The binder covered a mostly helical surface of a PadR N-terminal domain-containing transcription regulator from Bacillota. Tyrosine, proline and leucine side chains lay in the middle of this patch, with several lysines around its edge and adjoining strands and loops to one side.

Target sequence: MIPSQMLKGVLEAAILKIIDNEETYAYLISQKLEEYGFGQISEGTIYPIILRLQKNKYIIGKSRPSPSGPKRKYYNLTDEGKIYLNEFKENWSKLNEAFYKLFTENDKEENNE

Starting design, a helical minibinder of 63 residues: MKLTKEELKVEHKKWFYLFYKAYGGNDPDDLEPLDDLDDFTNEELADYIEHFRDMYKWKIANQ

The predicted pose of the binder on its target:
């Protein structure tokens, strides 16, 4: 299970990417996060993030009827949201590469054995 | 009867909190977005009030 401190700052981008893949709503976002291995993230935890994303104009929501239960809010990325997500992907790639170099630096010495 | 921005913020916080607890929220740090609702329009606040209220009532009725 990924510690919550490690998830802070990245869960927002994960939610954005899930929405970028297809128009969706909070329950399905929760299921997708678990499928990708982010852990069990409740709708209660997701909605504060969604509110921040909407405040920042990265997503828009639209209510639709549901066969049973209350209306669902379906989300899509705005152009600003797509730009933000692409910037995250680039920065994450740089961070991941830096960690990869750091974590494997001493393995070169062991390979000669 | 139309609510002022401040009344809408109070109502939004009430229903979001009820929704949040009913849907698995249990970390006070998650509530930080409620400290800055001024960037939402009155229409957005009202829309979310309705959404959270309906979600909460449905959850309670189907426990």

All structures and outcomes here were computed, so each verdict rested on a prediction rather than an experiment. Each candidate was made from the incumbent, meaning the best design so far, and compared with it. Substitutions always refer to the binder.

## Candidate 1: W58Y

W58Y produced predicted binding about equivalent to that of the incumbent. The tryptophan in binder helix 3 lay against the target loop at G69 and P70, and tyrosine covered the same residues, so a smaller aromatic ring apparently sufficed. The starting design stayed in place.

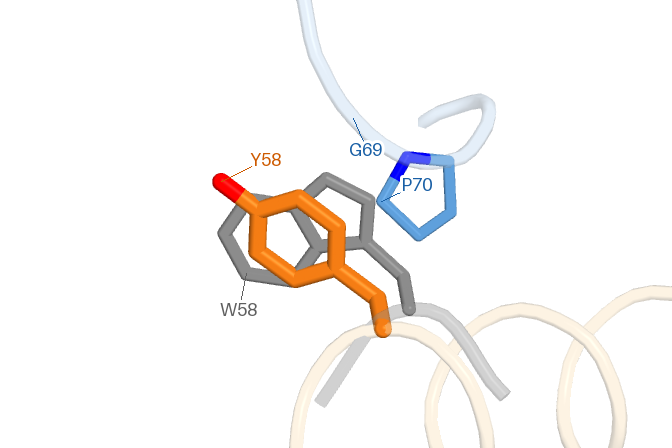
W58Y beside target G69 and P70, with the old side chain gray, the new one orange and target residues blue. In every panel, a dashed line is a polar contact in that particular model; the description keeps to bonds found in a majority of the models.

## Candidate 2: D30T

With D30T, predicted binding was essentially unaffected. The aspartate in binder helix 2 had rested against target P48, whereas threonine made no consistent contact. That suggested the original contact was worth little, and the substitution was not kept.

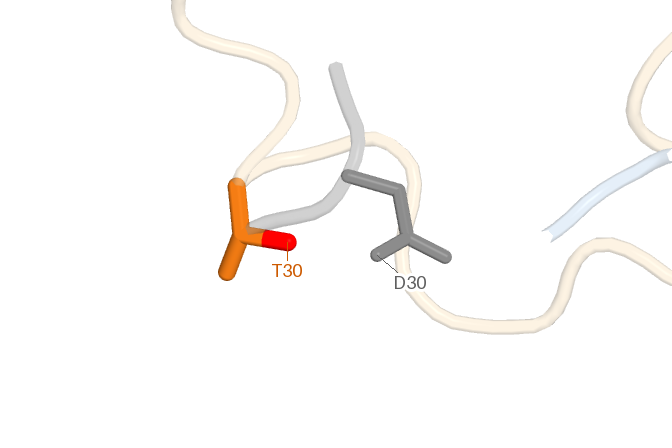
D30T, with the old binder laid onto the new pose and no target residue near enough to draw.

## Candidate 3: Y23R/D30Y

According to the prediction, Y23R/D30Y bound the target worse than the incumbent. In binder helix 1, arginine traded the tyrosine's packing against target E43 for a salt bridge and kept the backbone hydrogen bond to target G44. The new Y30 spread from target P48 onto K8, L11, T45 and I49. Broader contact thus did not mean a better design, although neither substitution could be blamed individually.

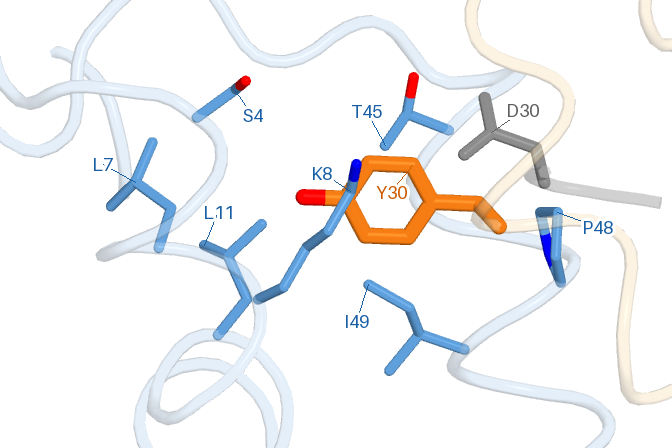
D30Y among target residues including K8, L11, T45, P48 and I49.

## Candidate 4: Y20T

Compared with the incumbent, Y20T gave much the same modelled binding. The helix 1 tyrosine had covered target G44 and P48, while threonine only grazed G44. Binder G24 and P33 also lost contacts, but binder F19 reached target E43, and binder E32 and D35 formed salt bridges with target R52. These gains may have offset the losses, and the incumbent stayed.

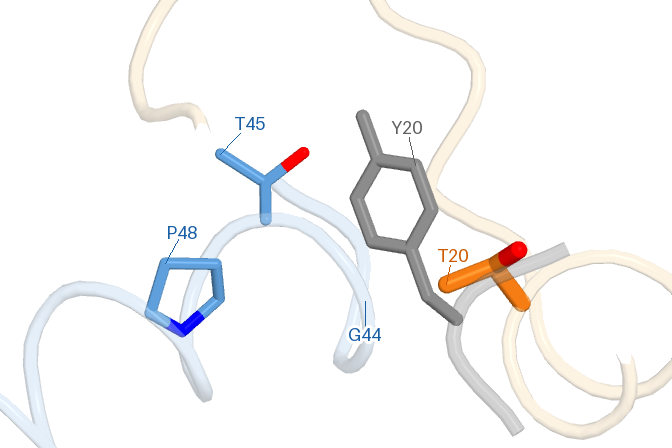
Y20T next to target G44, T45 and P48.

## Candidate 5: Y23S/H51Q

For Y23S/H51Q, predicted binding suffered. Serine gave up both the packing against target E43 and the backbone hydrogen bond to target G44, and neighbouring binder G24 lost its bond to target S42. In helix 3, glutamine preserved the histidine's hydrogen bond to target Y47 but not its packing against that residue. Either site could have caused the decline.

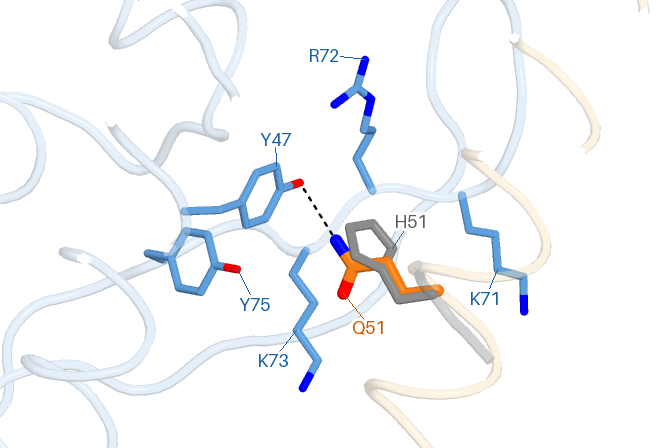
H51Q with target Y47, K71, R72, K73 and Y75.

## Candidate 6: Y48E/W58V

The Y48E/W58V variant was predicted to bind less well than the incumbent. Binder Y48, in helix 3, had lain against target L51, Q54 and K73 and hydrogen-bonded to Q54; glutamate offered only a salt bridge to K73. Valine still touched target P70 but no longer G69. The loss of broad aromatic surfaces probably outweighed the new charge pair.

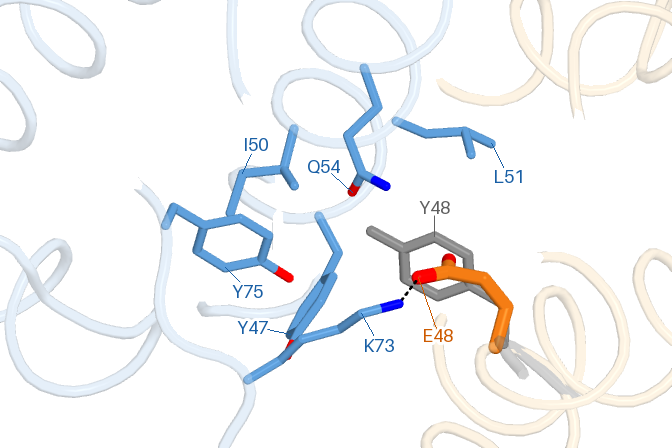
Y48E facing target Y47, I50, L51, Q54, K73 and Y75.

## Candidate 7: F16M/H51A

F16M/H51A produced far looser predicted binding than the incumbent. Methionine in helix 1 retained the phenylalanine's contacts with target P48 and L51 and added Y47. Alanine still met target K73 but lost both the hydrogen bond and the packing with target Y47. A gap beside that tyrosine was a plausible cause, though replacing a rigid ring with flexible methionine may also have been costly.

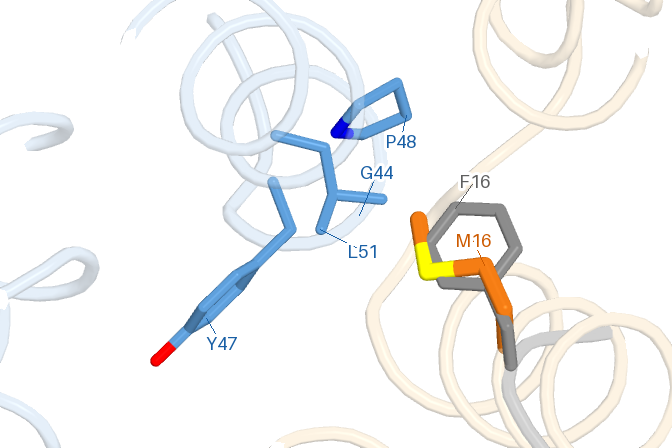
F16M beside target G44, Y47, P48 and L51.

## Candidate 8: D47Y/W58V

With D47Y/W58V, computed binding suffered badly. Tyrosine removed the helix 3 charge that had paired with target K73, and valine removed the ring that had covered target G69 and P70. The complex could not be modelled reliably, so the new contacts were unknown. W58V had again appeared in a poorer candidate, but again with a partner that obscured its own effect.

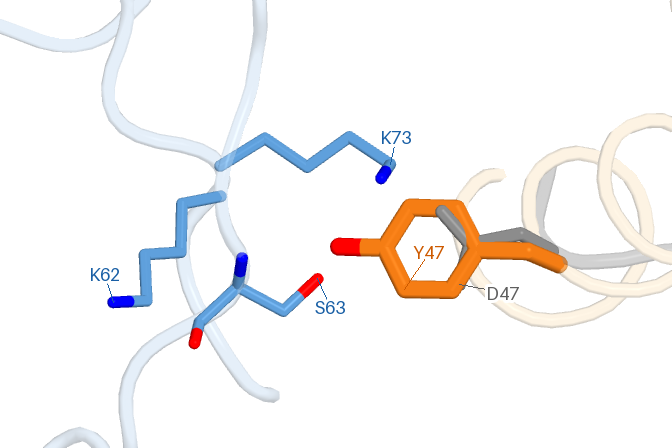
D47Y near target K62, S63 and K73, with the variant laid onto the earlier design's pose.

## Candidate 9: H51F/D54I

According to the prediction, H51F/D54I bound far worse than the incumbent. Binder H51 had engaged target Y47 and K73, while binder D54, a turn further along helix 3, had only brushed target P70. No trustworthy placement emerged to explain the result. Phenylalanine may have been too bulky, or isoleucine may have suited a largely exposed position poorly.

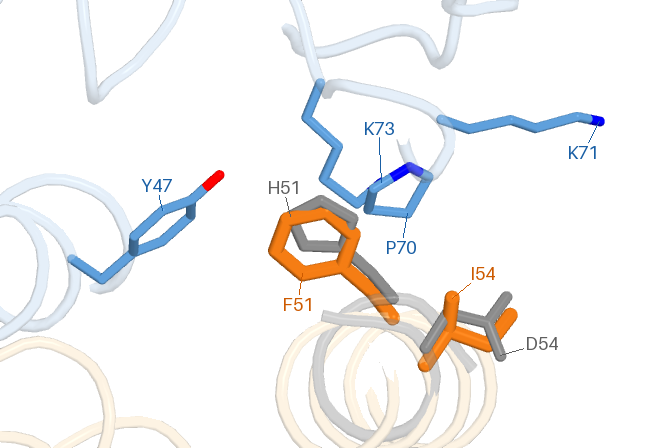
H51F/D54I with target Y47, P70, K71 and K73.

## Candidate 10: G25N/D47E

Set against the incumbent, G25N/D47E gave looser modelled binding. Glutamate kept the salt bridge to target K73, and asparagine, in the loop after helix 1, skimmed target S42 much as glycine had. Despite some gains elsewhere, binder F16 lost target L51, binder Y20 lost target P48, and binder Y23 lost its backbone bond to target G44. Replacing the flexible glycine may have shifted helix 1, but this pairing could not establish that.

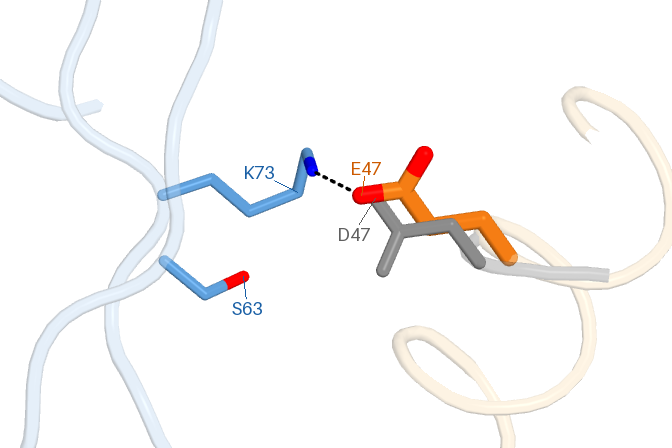
D47E beside target S63 and K73.

## Candidate 11: Y23W

In the case of Y23W, predicted binding weakened. Tryptophan still leaned on target E43, but the backbone hydrogen bond to target G44 disappeared. The larger ring probably kept the end of helix 1 from seating closely, an example of how a side chain can affect a bond made entirely by backbone atoms.

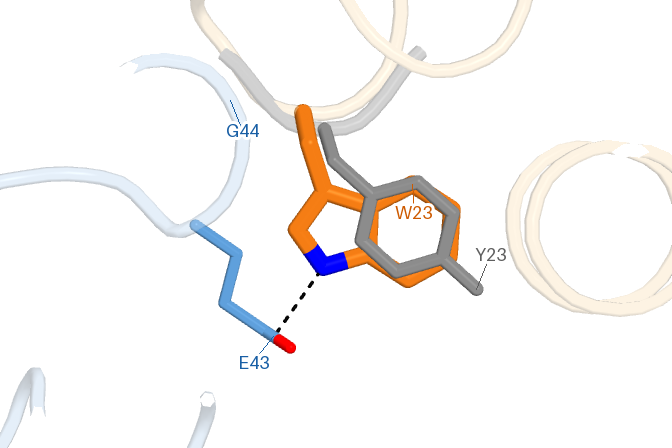
Y23W next to target E43 and G44.

## Candidate 12: H51L

The H51L variant was predicted to bind better than the incumbent, and replaced it. Leucine gave up the hydrogen bond to target Y47 but stayed nestled against both Y47 and K73. Binder G24 lost its bond to target S42, while binder F19, E32 and D47 gained contacts with target G44, R52 and S63, respectively.

A nonpolar fit against the tyrosine ring and the lysine's hydrocarbon stem seemed to matter more than the hydrogen bond. That reading was consistent with glutamine being too polar, alanine too small and phenylalanine too large, although none of those was tested alone.

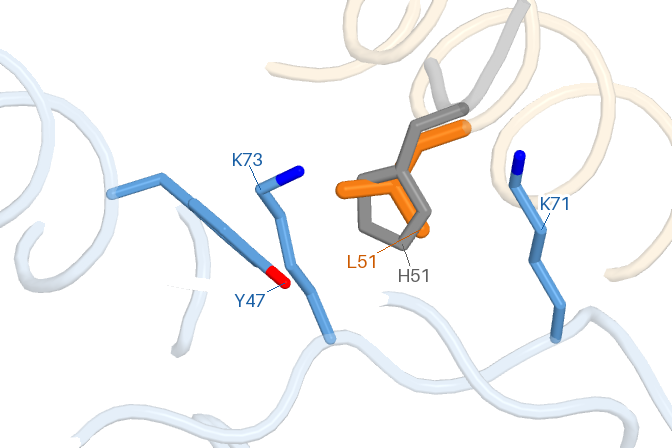
H51L among target Y47, K71 and K73.

## Candidate 13: D47P/D54S

D47P/D54S produced far looser computed binding than the new incumbent. Binder D47 had been hydrogen-bonded to target S63 and paired with target K73, whereas binder D54 hardly reached the target. The variant's position was too uncertain to read contacts from. Proline removes the charge and tends to disrupt helices, which made it the likelier, though unproven, cause.

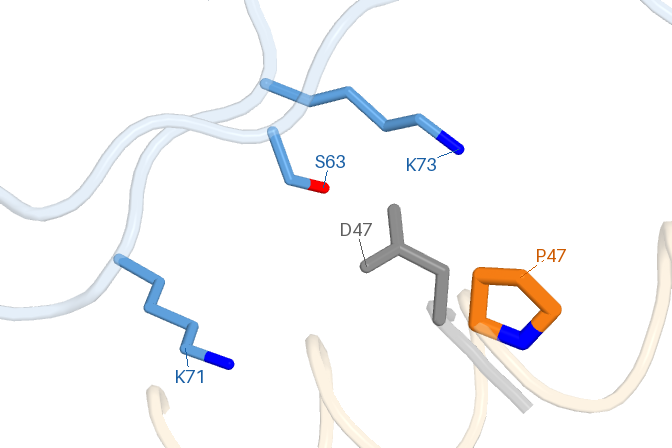
D47P near target S63, K71 and K73.

## Candidate 14: F40Y

With F40Y, modelled binding suffered. The phenylalanine, in the loop before helix 3, had fitted against target L51, Q54 and K55. Tyrosine exchanged that packing for a hydrogen bond to the backbone of target L51, suggesting that accommodating the hydroxyl pulled the ring out of a useful position.

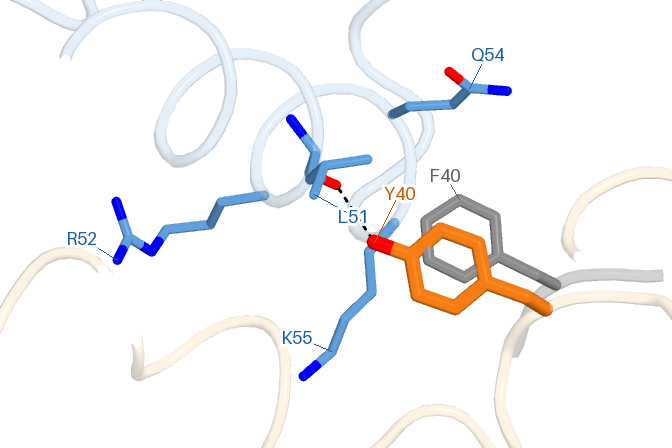
F40Y beside target L51, R52, Q54 and K55.

## Candidate 15: P33V

According to the prediction, P33V bound better than the incumbent, and it was carried forward with H51L. Valine touched target P48 and L51 just as proline had. Binder G24 regained its bond to target S42, while binder E32 lost its salt bridge to target R52. These contacts did not clearly explain the gain; removing proline may have let helix 2 settle more comfortably.

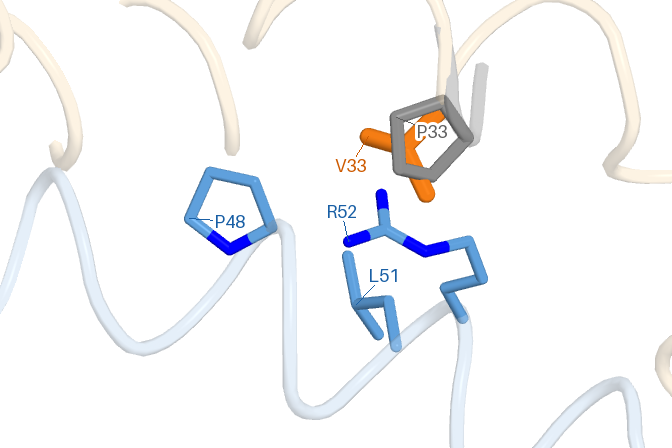
P33V facing target P48, L51 and R52.

## Candidate 16: Y20W/D38G

Y20W/D38G gave tighter predicted binding than the incumbent, and both substitutions were kept. Tryptophan lay against target G44 without the tyrosine's contact to P48. Glycine, in the loop after helix 2, lightly touched target K55, where aspartate had made no lasting contact. Binder V33 also reached target R52, and binder D47 and L51 both engaged target K71. A small resettling of the interface may have been responsible, but neither substitution could take sole credit.

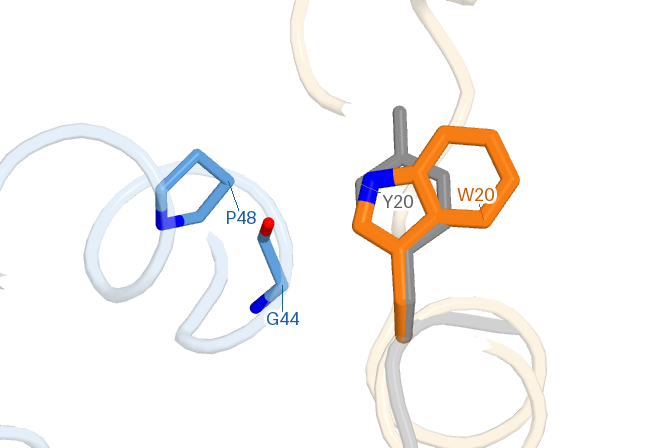
Y20W next to target G44 and P48.

## Candidate 17: H12F/W58Y

For H12F/W58Y, predicted binding was about unchanged, and the incumbent stayed. Phenylalanine in helix 1 made fuller contact with target L51, which histidine had only grazed, and tyrosine again covered target G69 and P70. Since W58Y alone had been neutral earlier, the added hydrophobic contact seemed to contribute little.

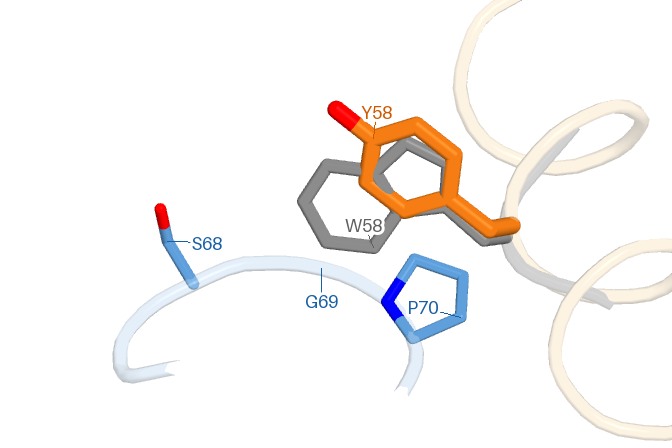
W58Y beside target S68, G69 and P70.

## What the predictions favored

The best design overall was candidate 16, which carried Y20W/P33V/D38G/H51L and was predicted to bind far better than the start.

Final sequence: MKLTKEELKVEHKKWFYLFWKAYGGNDPDDLEVLDDLGDFTNEELADYIELFRDMYKWKIANQ

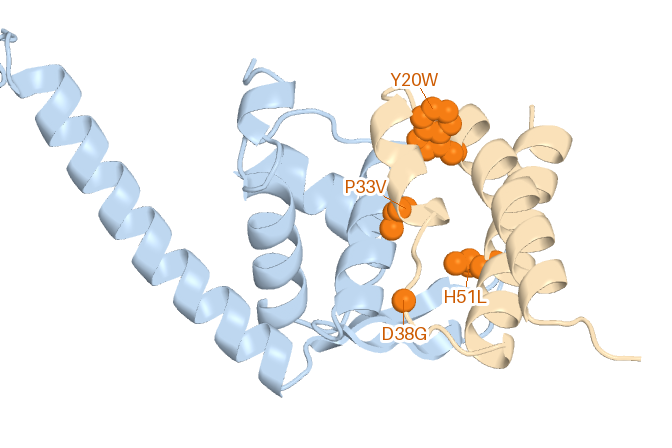
The final complex, with the target pale blue, the binder pale orange and side chains that differ from the start as orange spheres.

The predictions favored a closely fitted nonpolar cover over target Y47, P48 and L51, supplied by binder F16, F19, V33, F40, Y48, L51, F52 and M55. The clearest evidence came from single substitutions in the binder: leucine over histidine at 51, valine over proline at 33, and phenylalanine over tyrosine at 40. Support for the rings at 16 and 48 came from paired substitutions, and positions 19, 52 and 55 were never varied.

At one edge, the favored binder had Y23 and G24 making backbone hydrogen bonds to the target's S42 to G44 stretch, with G25 retained beside them. Binder W20 was favored in combination with G38, though threonine had also been tolerated at 20. At the other edge, either tryptophan or tyrosine at binder position 58 served to cover target G69 and P70. Acidic residues met the surrounding lysines: binder D27 and D29 paired with target K8, binder D36 and D39 with target K55 and K57, and binder D47 with target K71 and K73.

The predictions argued against tryptophan at binder position 23 and a ring hydroxyl at 40. More tentatively, because those substitutions came in pairs, they also argued against replacing binder D47, removing the rings at 16, 23, 48 or 58, or putting a very small or bulky residue at 51. An extra hydrogen bond or salt bridge was generally a poor trade where it displaced well-fitted packing.